Antibody substitutions against a DUF6966 domain-containing protein

The target is a DUF6966 domain-containing protein from Alphaproteobacteria: MKPPNLHPDLVDFMESLTHLEKLLAQHEKGHWLKKVRRVRQIAENSDGYCVQLFLGLYGGMGSFNDLVLDAPASANDLLHRERRRAYELAQVLR

The starting binder is an antibody Fv with heavy and light variable domains: VH: EVQLVQSGAEVKKPGESLKISCKGSGYDFEYDPVGWVRQMPGKGLEWMGYIFTYFDTIRYSEKFKVQVTISADKSISTAYLQWSSLKASDTAMYYCAREKYTSPRTRALDVWGQGTLVTVSS VL: DIVMTQTPLSLSVTPGQPASISCRSSQSLAHSGGHNLLHWYLQKPGQSPQLLIYEASKRASGVPDRFSGSGSGTDFTLKISRVEAEDVGVYYCMQNLQRLSTFGQGTKVEIK

The site is helical, with a hydrophobic patch around Leu23 and Leu78, an acidic stretch including Asp9, Asp12 and Glu15, and a run of arginines leading to Glu88, Leu89 and Val92. Binder residues are marked heavy or light, and all others belong to the target. Numbering is sequential along each chain. Every structure and outcome here comes from computational modelling of the interface, with nothing measured experimentally. Each variant is compared with the baseline, the best design so far.

What happens with heavy Phe55→His? The phenylalanine, in CDR-H2, lies against His19, Lys22, Leu23, Leu78 and Glu82, and makes a backbone hydrogen bond to Lys22.

Result: Predicted affinity is far lower, and the baseline stands. The model cannot place the antibody reliably, so new contacts are unknown. A smaller, more polar ring probably covers the two leucines poorly.

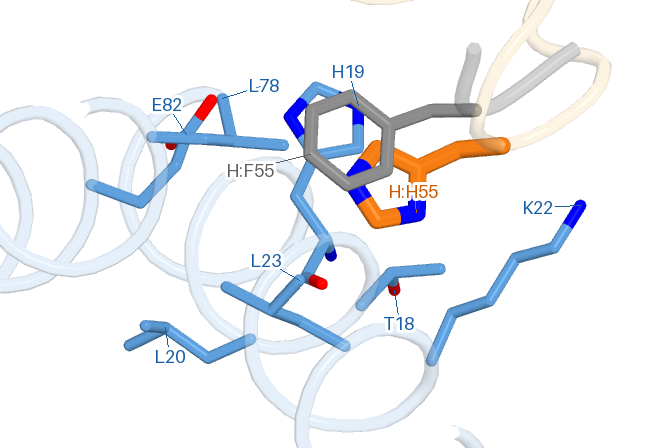
Heavy Phe55→His beside His19, Lys22, Leu23 and Leu78, with the old side chain gray, the new one orange and target residues blue. Only one of the repeated predictions is pictured each time, with dashes for its possible hydrogen bonds; the text counts only contacts that most of the models share.

Does heavy Tyr31→Phe make a difference? This CDR-H1 tyrosine rests on Ser74 and Leu78, hydrogen bonds to Ser74, and has a backbone hydrogen bond to Arg81.

Result: The substitution is predicted to be tolerated, with little change, and is not kept. The ring still meets Ser74 and Leu78, but both hydrogen bonds disappear, suggesting that they add little here.

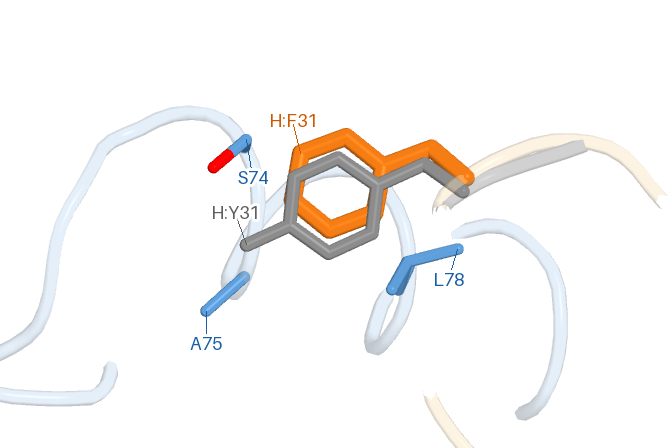
Heavy Tyr31→Phe near Ser74, Ala75 and Leu78.

What about heavy Phe55→Glu + heavy Arg59→Val? The phenylalanine covers the leucine patch, while the arginine forms a salt bridge with Glu15.

Result: The calculation strongly disfavors the pair, which is dropped. No dependable binding arrangement emerges. Placing a carboxylate beside leucines and Glu82 could be costly, as could removing a salt bridge, but their effects cannot be separated.

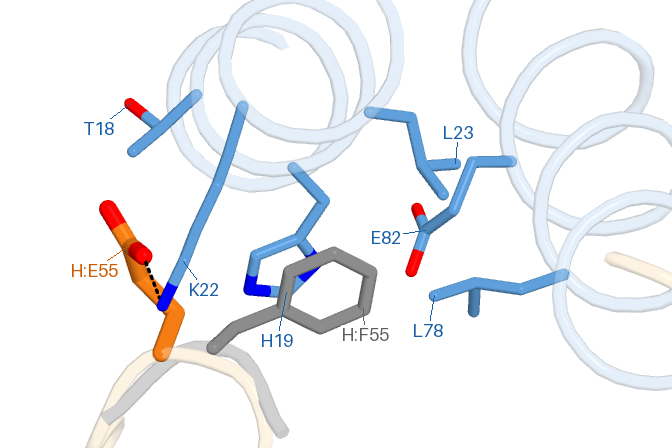
Heavy Phe55→Glu among His19, Leu23, Leu78 and Glu82.

How does light His31→Trp fare? The histidine, in CDR-L1, only grazes Glu88 and Val92.

Result: Predicted affinity is higher, and this variant becomes the baseline. Tryptophan hydrogen bonds to Glu88 and lies against Glu88, Leu89 and Val92, while heavy Arg105 gains a salt bridge with Asp12. The larger ring plausibly reaches nonpolar surface that histidine leaves exposed, while offering an NH to the carboxylate.

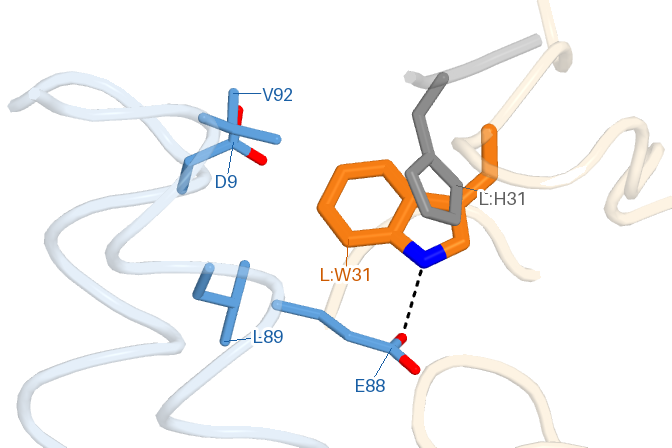
Light His31→Trp with Asp9, Glu88, Leu89 and Val92.

What would you expect from heavy Tyr31→Glu + heavy Tyr54→His? The first tyrosine contacts Ser74, Leu78 and Arg81. The second, in CDR-H2, touches Leu23 and Leu78 and, in this baseline, hydrogen bonds to His27.

Result: This variant is disfavored by the calculation and set aside. The glutamate keeps the backbone bond to Arg81 but sits near the negative Asp77. The histidine retains only Leu78, and heavy Phe55 loses Glu82. Repulsion and thinner packing may outweigh the gains elsewhere, which include a salt bridge between heavy Asp32 and Arg81.

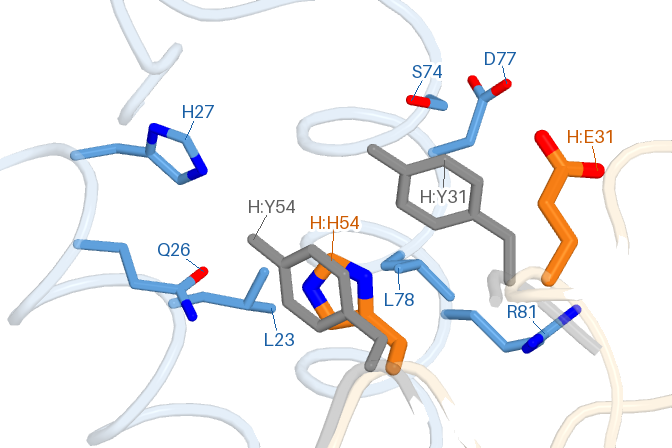
Heavy Tyr31→Glu + heavy Tyr54→His near Leu23, His27, Asp77 and Leu78.

How might heavy Tyr54→Val + heavy Pro104→Tyr behave? The tyrosine reaches Leu23, His27 and Leu78, and the proline, in CDR-H3, rests against Arg84, Arg85 and Glu88.

Result: Predicted affinity is lower, so neither substitution is retained. Valine reaches only Leu78, and the new tyrosine meets Arg81 and Arg84. Heavy Phe55 also loses Glu82, and heavy Arg105 loses Leu89. Reduced coverage of the leucine patch, an altered CDR-H3 shape, or both could be responsible.

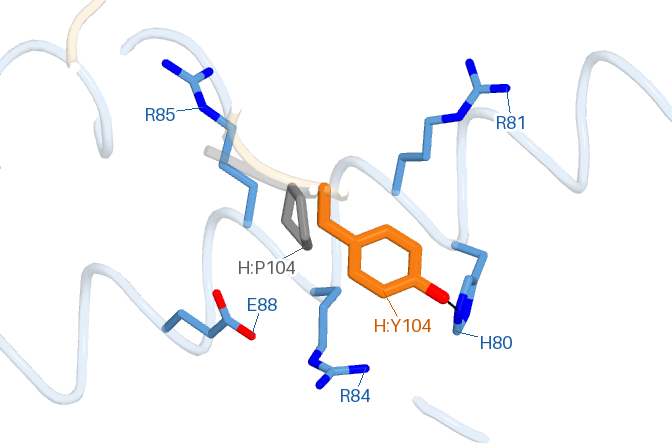
Heavy Pro104→Tyr beside Arg81, Arg84, Arg85 and Glu88.

What follows from heavy Arg107→Thr + light Leu37→Ala? These residues lie in CDR-H3 and CDR-L1, respectively, and neither touches the target consistently.

Result: The pair is strongly favored by the calculation and joins the baseline. Neither new residue makes a lasting target contact, but others shift. Heavy Asp32 pairs with Arg81, heavy Phe52 meets His19, and heavy Arg105 meets Glu88. Meanwhile, heavy Tyr54 loses His27, heavy Pro104 loses Arg85, and heavy Arg105 loses Asp12. This exchange does not readily explain so large a gain. Smaller side chains may let the loops settle better, though neither substitution can be credited alone.

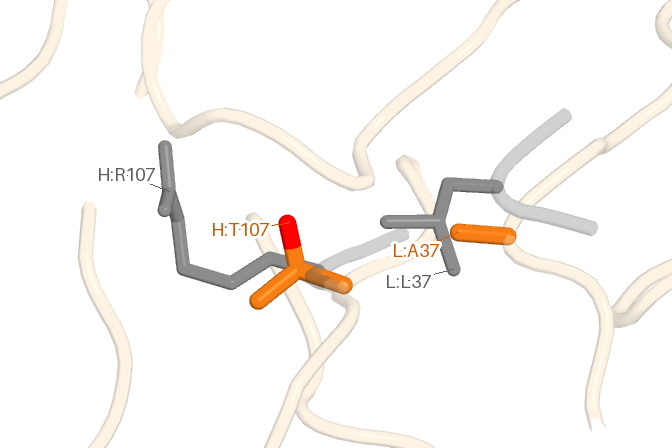
Heavy Arg107→Thr + light Leu37→Ala, with no target residue near enough to draw.

Where does heavy Pro104→Ala lead? The proline now touches only Arg84.

Result: It is predicted to be severely damaging, and proline stays. Alanine still touches Arg84, so local contacts offer little explanation. Farther away, light Trp31 trades packing for a hydrogen bond at Glu88, light Ser32 and light Arg99 lose hydrogen bonds to Glu88 and Asp12, respectively, and heavy Tyr54 regains His27. Proline's rigidity may help organize the neighboring loops.

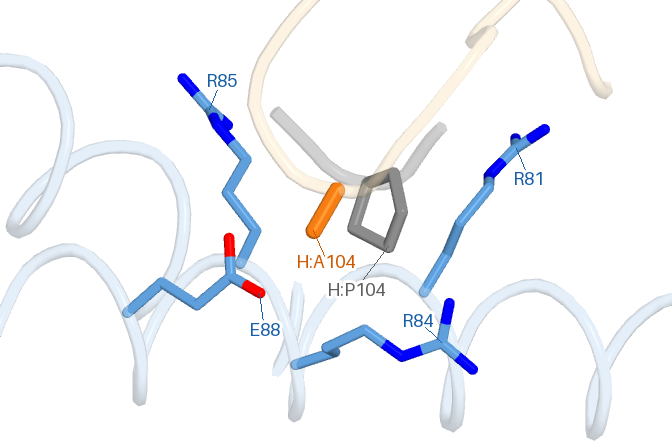
Heavy Pro104→Ala with Arg81, Arg84, Arg85 and Glu88.

What does heavy Tyr31→Trp + heavy Arg59→Asp do? The tyrosine still contacts Ser74, Leu78 and Arg81, and the arginine now forms salt bridges with both Asp12 and Glu15.

Result: Predicted affinity is much lower, leaving the baseline unchanged. Tryptophan keeps the tyrosine's contacts except the hydrogen bond to Ser74, while aspartate finds no stable partner. A new salt bridge between heavy Asp56 and Lys22 does not rescue the variant. Charge reversal beside the acidic stretch is a likely cause, although it is not tested alone.

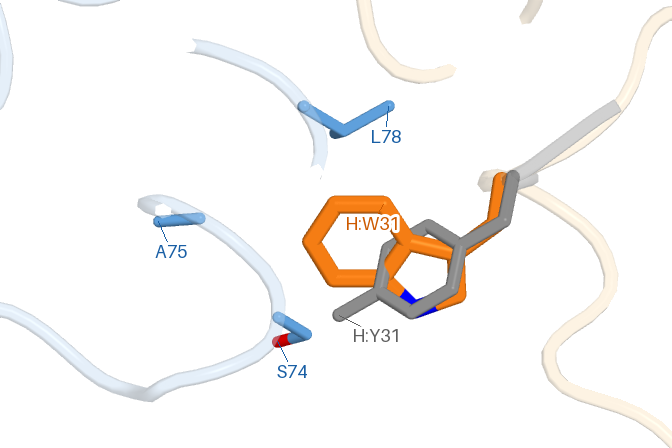
Heavy Tyr31→Trp near Ser74, Ala75 and Leu78.

And heavy Tyr31→Thr? This replaces the side chain that lies on Ser74 and Leu78 and hydrogen bonds to Ser74.

Result: The calculation favors threonine, which is carried forward. Only the backbone bond to Arg81 remains, so the contacts do not explain the improvement. The ring appears dispensable, and a compact, branched residue may suit the loop better.

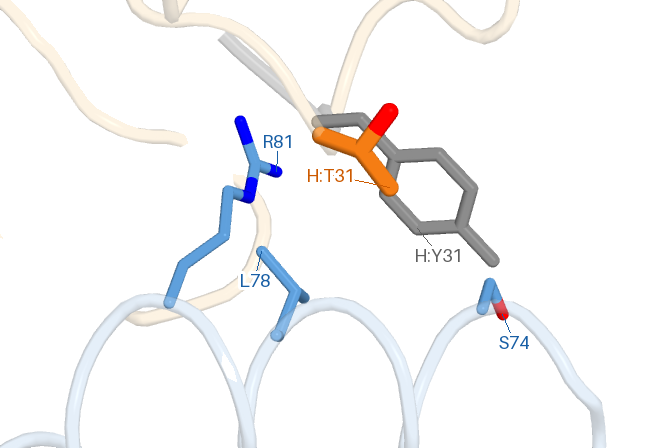
Heavy Tyr31→Thr beside Ser74, Leu78 and Arg81.

How does the interface respond to heavy Tyr50→Asp + heavy Phe55→Trp? The tyrosine, in CDR-H2, hydrogen bonds to Glu15, and the phenylalanine spans the leucine patch and its rim.

Result: Together they are predicted to be damaging, and both are discarded. Aspartate loses the bond to Glu15. Tryptophan touches the same residues as phenylalanine but lacks the backbone bond to Lys22. Heavy Phe52 loses His19, and heavy Thr57 loses its Glu15 contact and His19 hydrogen bond. Extra bulk, or an acid near Glu15, may displace the loop.

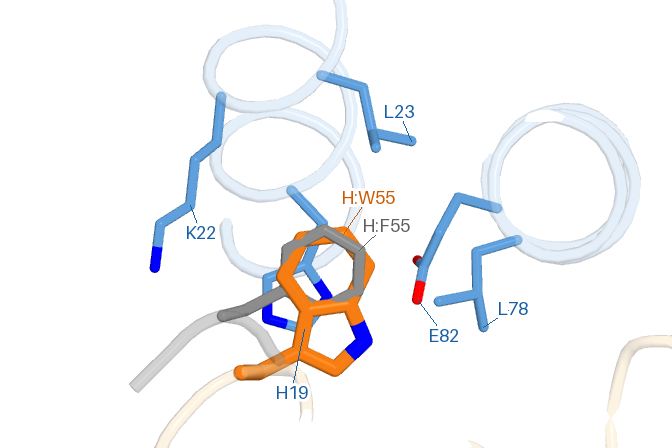
Heavy Phe55→Trp among His19, Lys22, Leu23, Leu78 and Glu82.

What is the effect of light Arg99→Lys? This CDR-L3 arginine has a backbone hydrogen bond to Asp12 and a salt bridge with Glu15, and lies near the positive Arg85.

Result: Predicted affinity is about the same, and arginine remains. Lysine keeps the backbone bond and the nearby like charge, loses the salt bridge, and leans on Asp12 and Arg85. The added packing may offset the lost pairing.

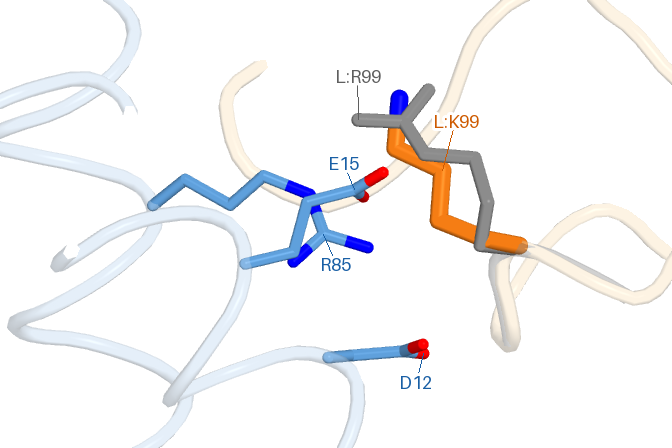
Light Arg99→Lys with Asp12, Glu15 and Arg85.

What comes of heavy Tyr54→Arg + heavy Phe55→Trp? Both existing rings touch Leu23 and Leu78, and the phenylalanine also reaches His19, Lys22 and Glu82.

Result: Strongly disfavored by the calculation, this variant is not adopted. Arginine touches only Leu78, and tryptophan loses Leu78, Glu82 and the backbone bond to Lys22. Heavy Arg59 also loses its salt bridge with Glu15. A charged residue and a larger ring together probably fit the hydrophobic patch poorly.

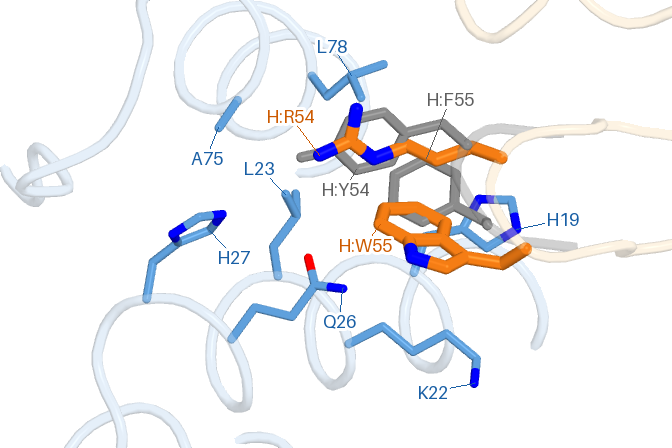
Heavy Tyr54→Arg + heavy Phe55→Trp near His19, Lys22, Leu23 and Leu78.

What would heavy Phe52→Thr do? This CDR-H2 ring sits against His19 and Leu78.

Result: Predicted affinity is far lower, so phenylalanine is retained. Threonine touches only His19. Among other shifts, the salt bridges from heavy Asp32 to Arg81 and from heavy Arg59 to Glu15 disappear. The ring may fill space that supports these surrounding interactions.

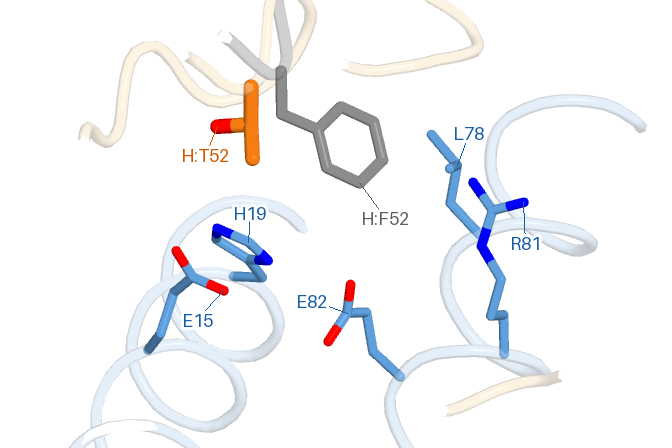
Heavy Phe52→Thr with Glu15, His19, Leu78 and Arg81.

How does heavy Phe52→Tyr compare, starting from the same contacts with His19 and Leu78?

Result: Tyrosine is predicted to be tolerated, with no clear gain, and the baseline holds. It too touches only His19, so losing Leu78 cannot by itself explain the threonine outcome. Aromatic bulk seems to matter more than that particular contact.

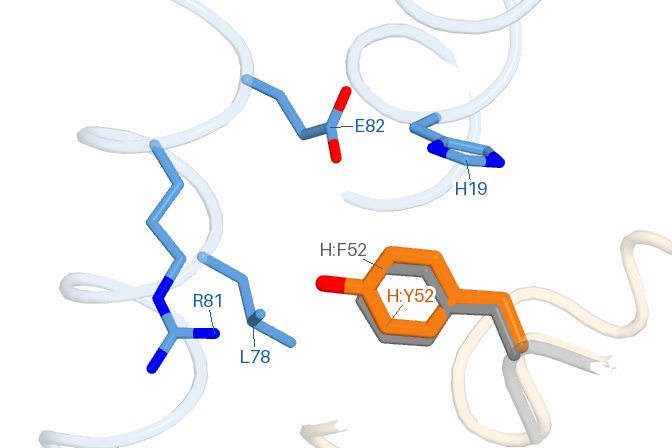
Heavy Phe52→Tyr beside His19, Leu78, Arg81 and Glu82.

The best design carries heavy Tyr31→Thr + heavy Arg107→Thr + light His31→Trp + light Leu37→Ala. Its interface is modelled with confidence, and its predicted affinity is far higher than that of the starting binder.

Its sequence is: VH: EVQLVQSGAEVKKPGESLKISCKGSGYDFETDPVGWVRQMPGKGLEWMGYIFTYFDTIRYSEKFKVQVTISADKSISTAYLQWSSLKASDTAMYYCAREKYTSPRTTALDVWGQGTLVTVSS VL: DIVMTQTPLSLSVTPGQPASISCRSSQSLAWSGGHNALHWYLQKPGQSPQLLIYEASKRASGVPDRFSGSGSGTDFTLKISRVEAEDVGVYYCMQNLQRLSTFGQGTKVEIK

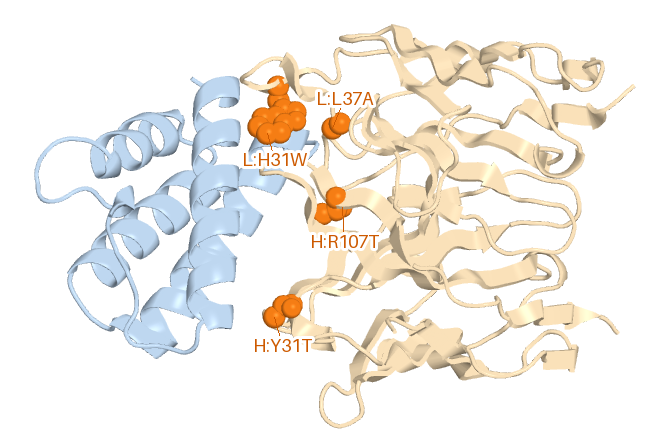
The whole final complex, with the target pale blue, the binder pale orange and side chains that differ from the start as orange spheres.

What, then, does this target want from a binder? The predictions favor an aromatic CDR-H2 over His19, Leu23 and Leu78, with heavy Phe55, heavy Tyr54, and phenylalanine or tyrosine at heavy position 52. Around it, the preferred model pairs heavy Arg59, heavy Arg105 and light Arg99 with the acidic stretch, heavy Tyr50 with Glu15, and heavy Asp32 with Arg81. Lysine serves about equally well at light position 99. The predictions also favor tryptophan at light position 31 beside Glu88, threonine at heavy position 31, proline at heavy position 104, and the small residues heavy Thr107 and light Ala37 taken together.

They argue most directly against histidine at heavy position 55, threonine at heavy position 52 and alanine at heavy position 104. With less certainty, because these come only in pairs, they also discourage placing acids near the target's carboxylates, replacing heavy Tyr54, and putting tryptophan or glutamate in place of heavy Phe55.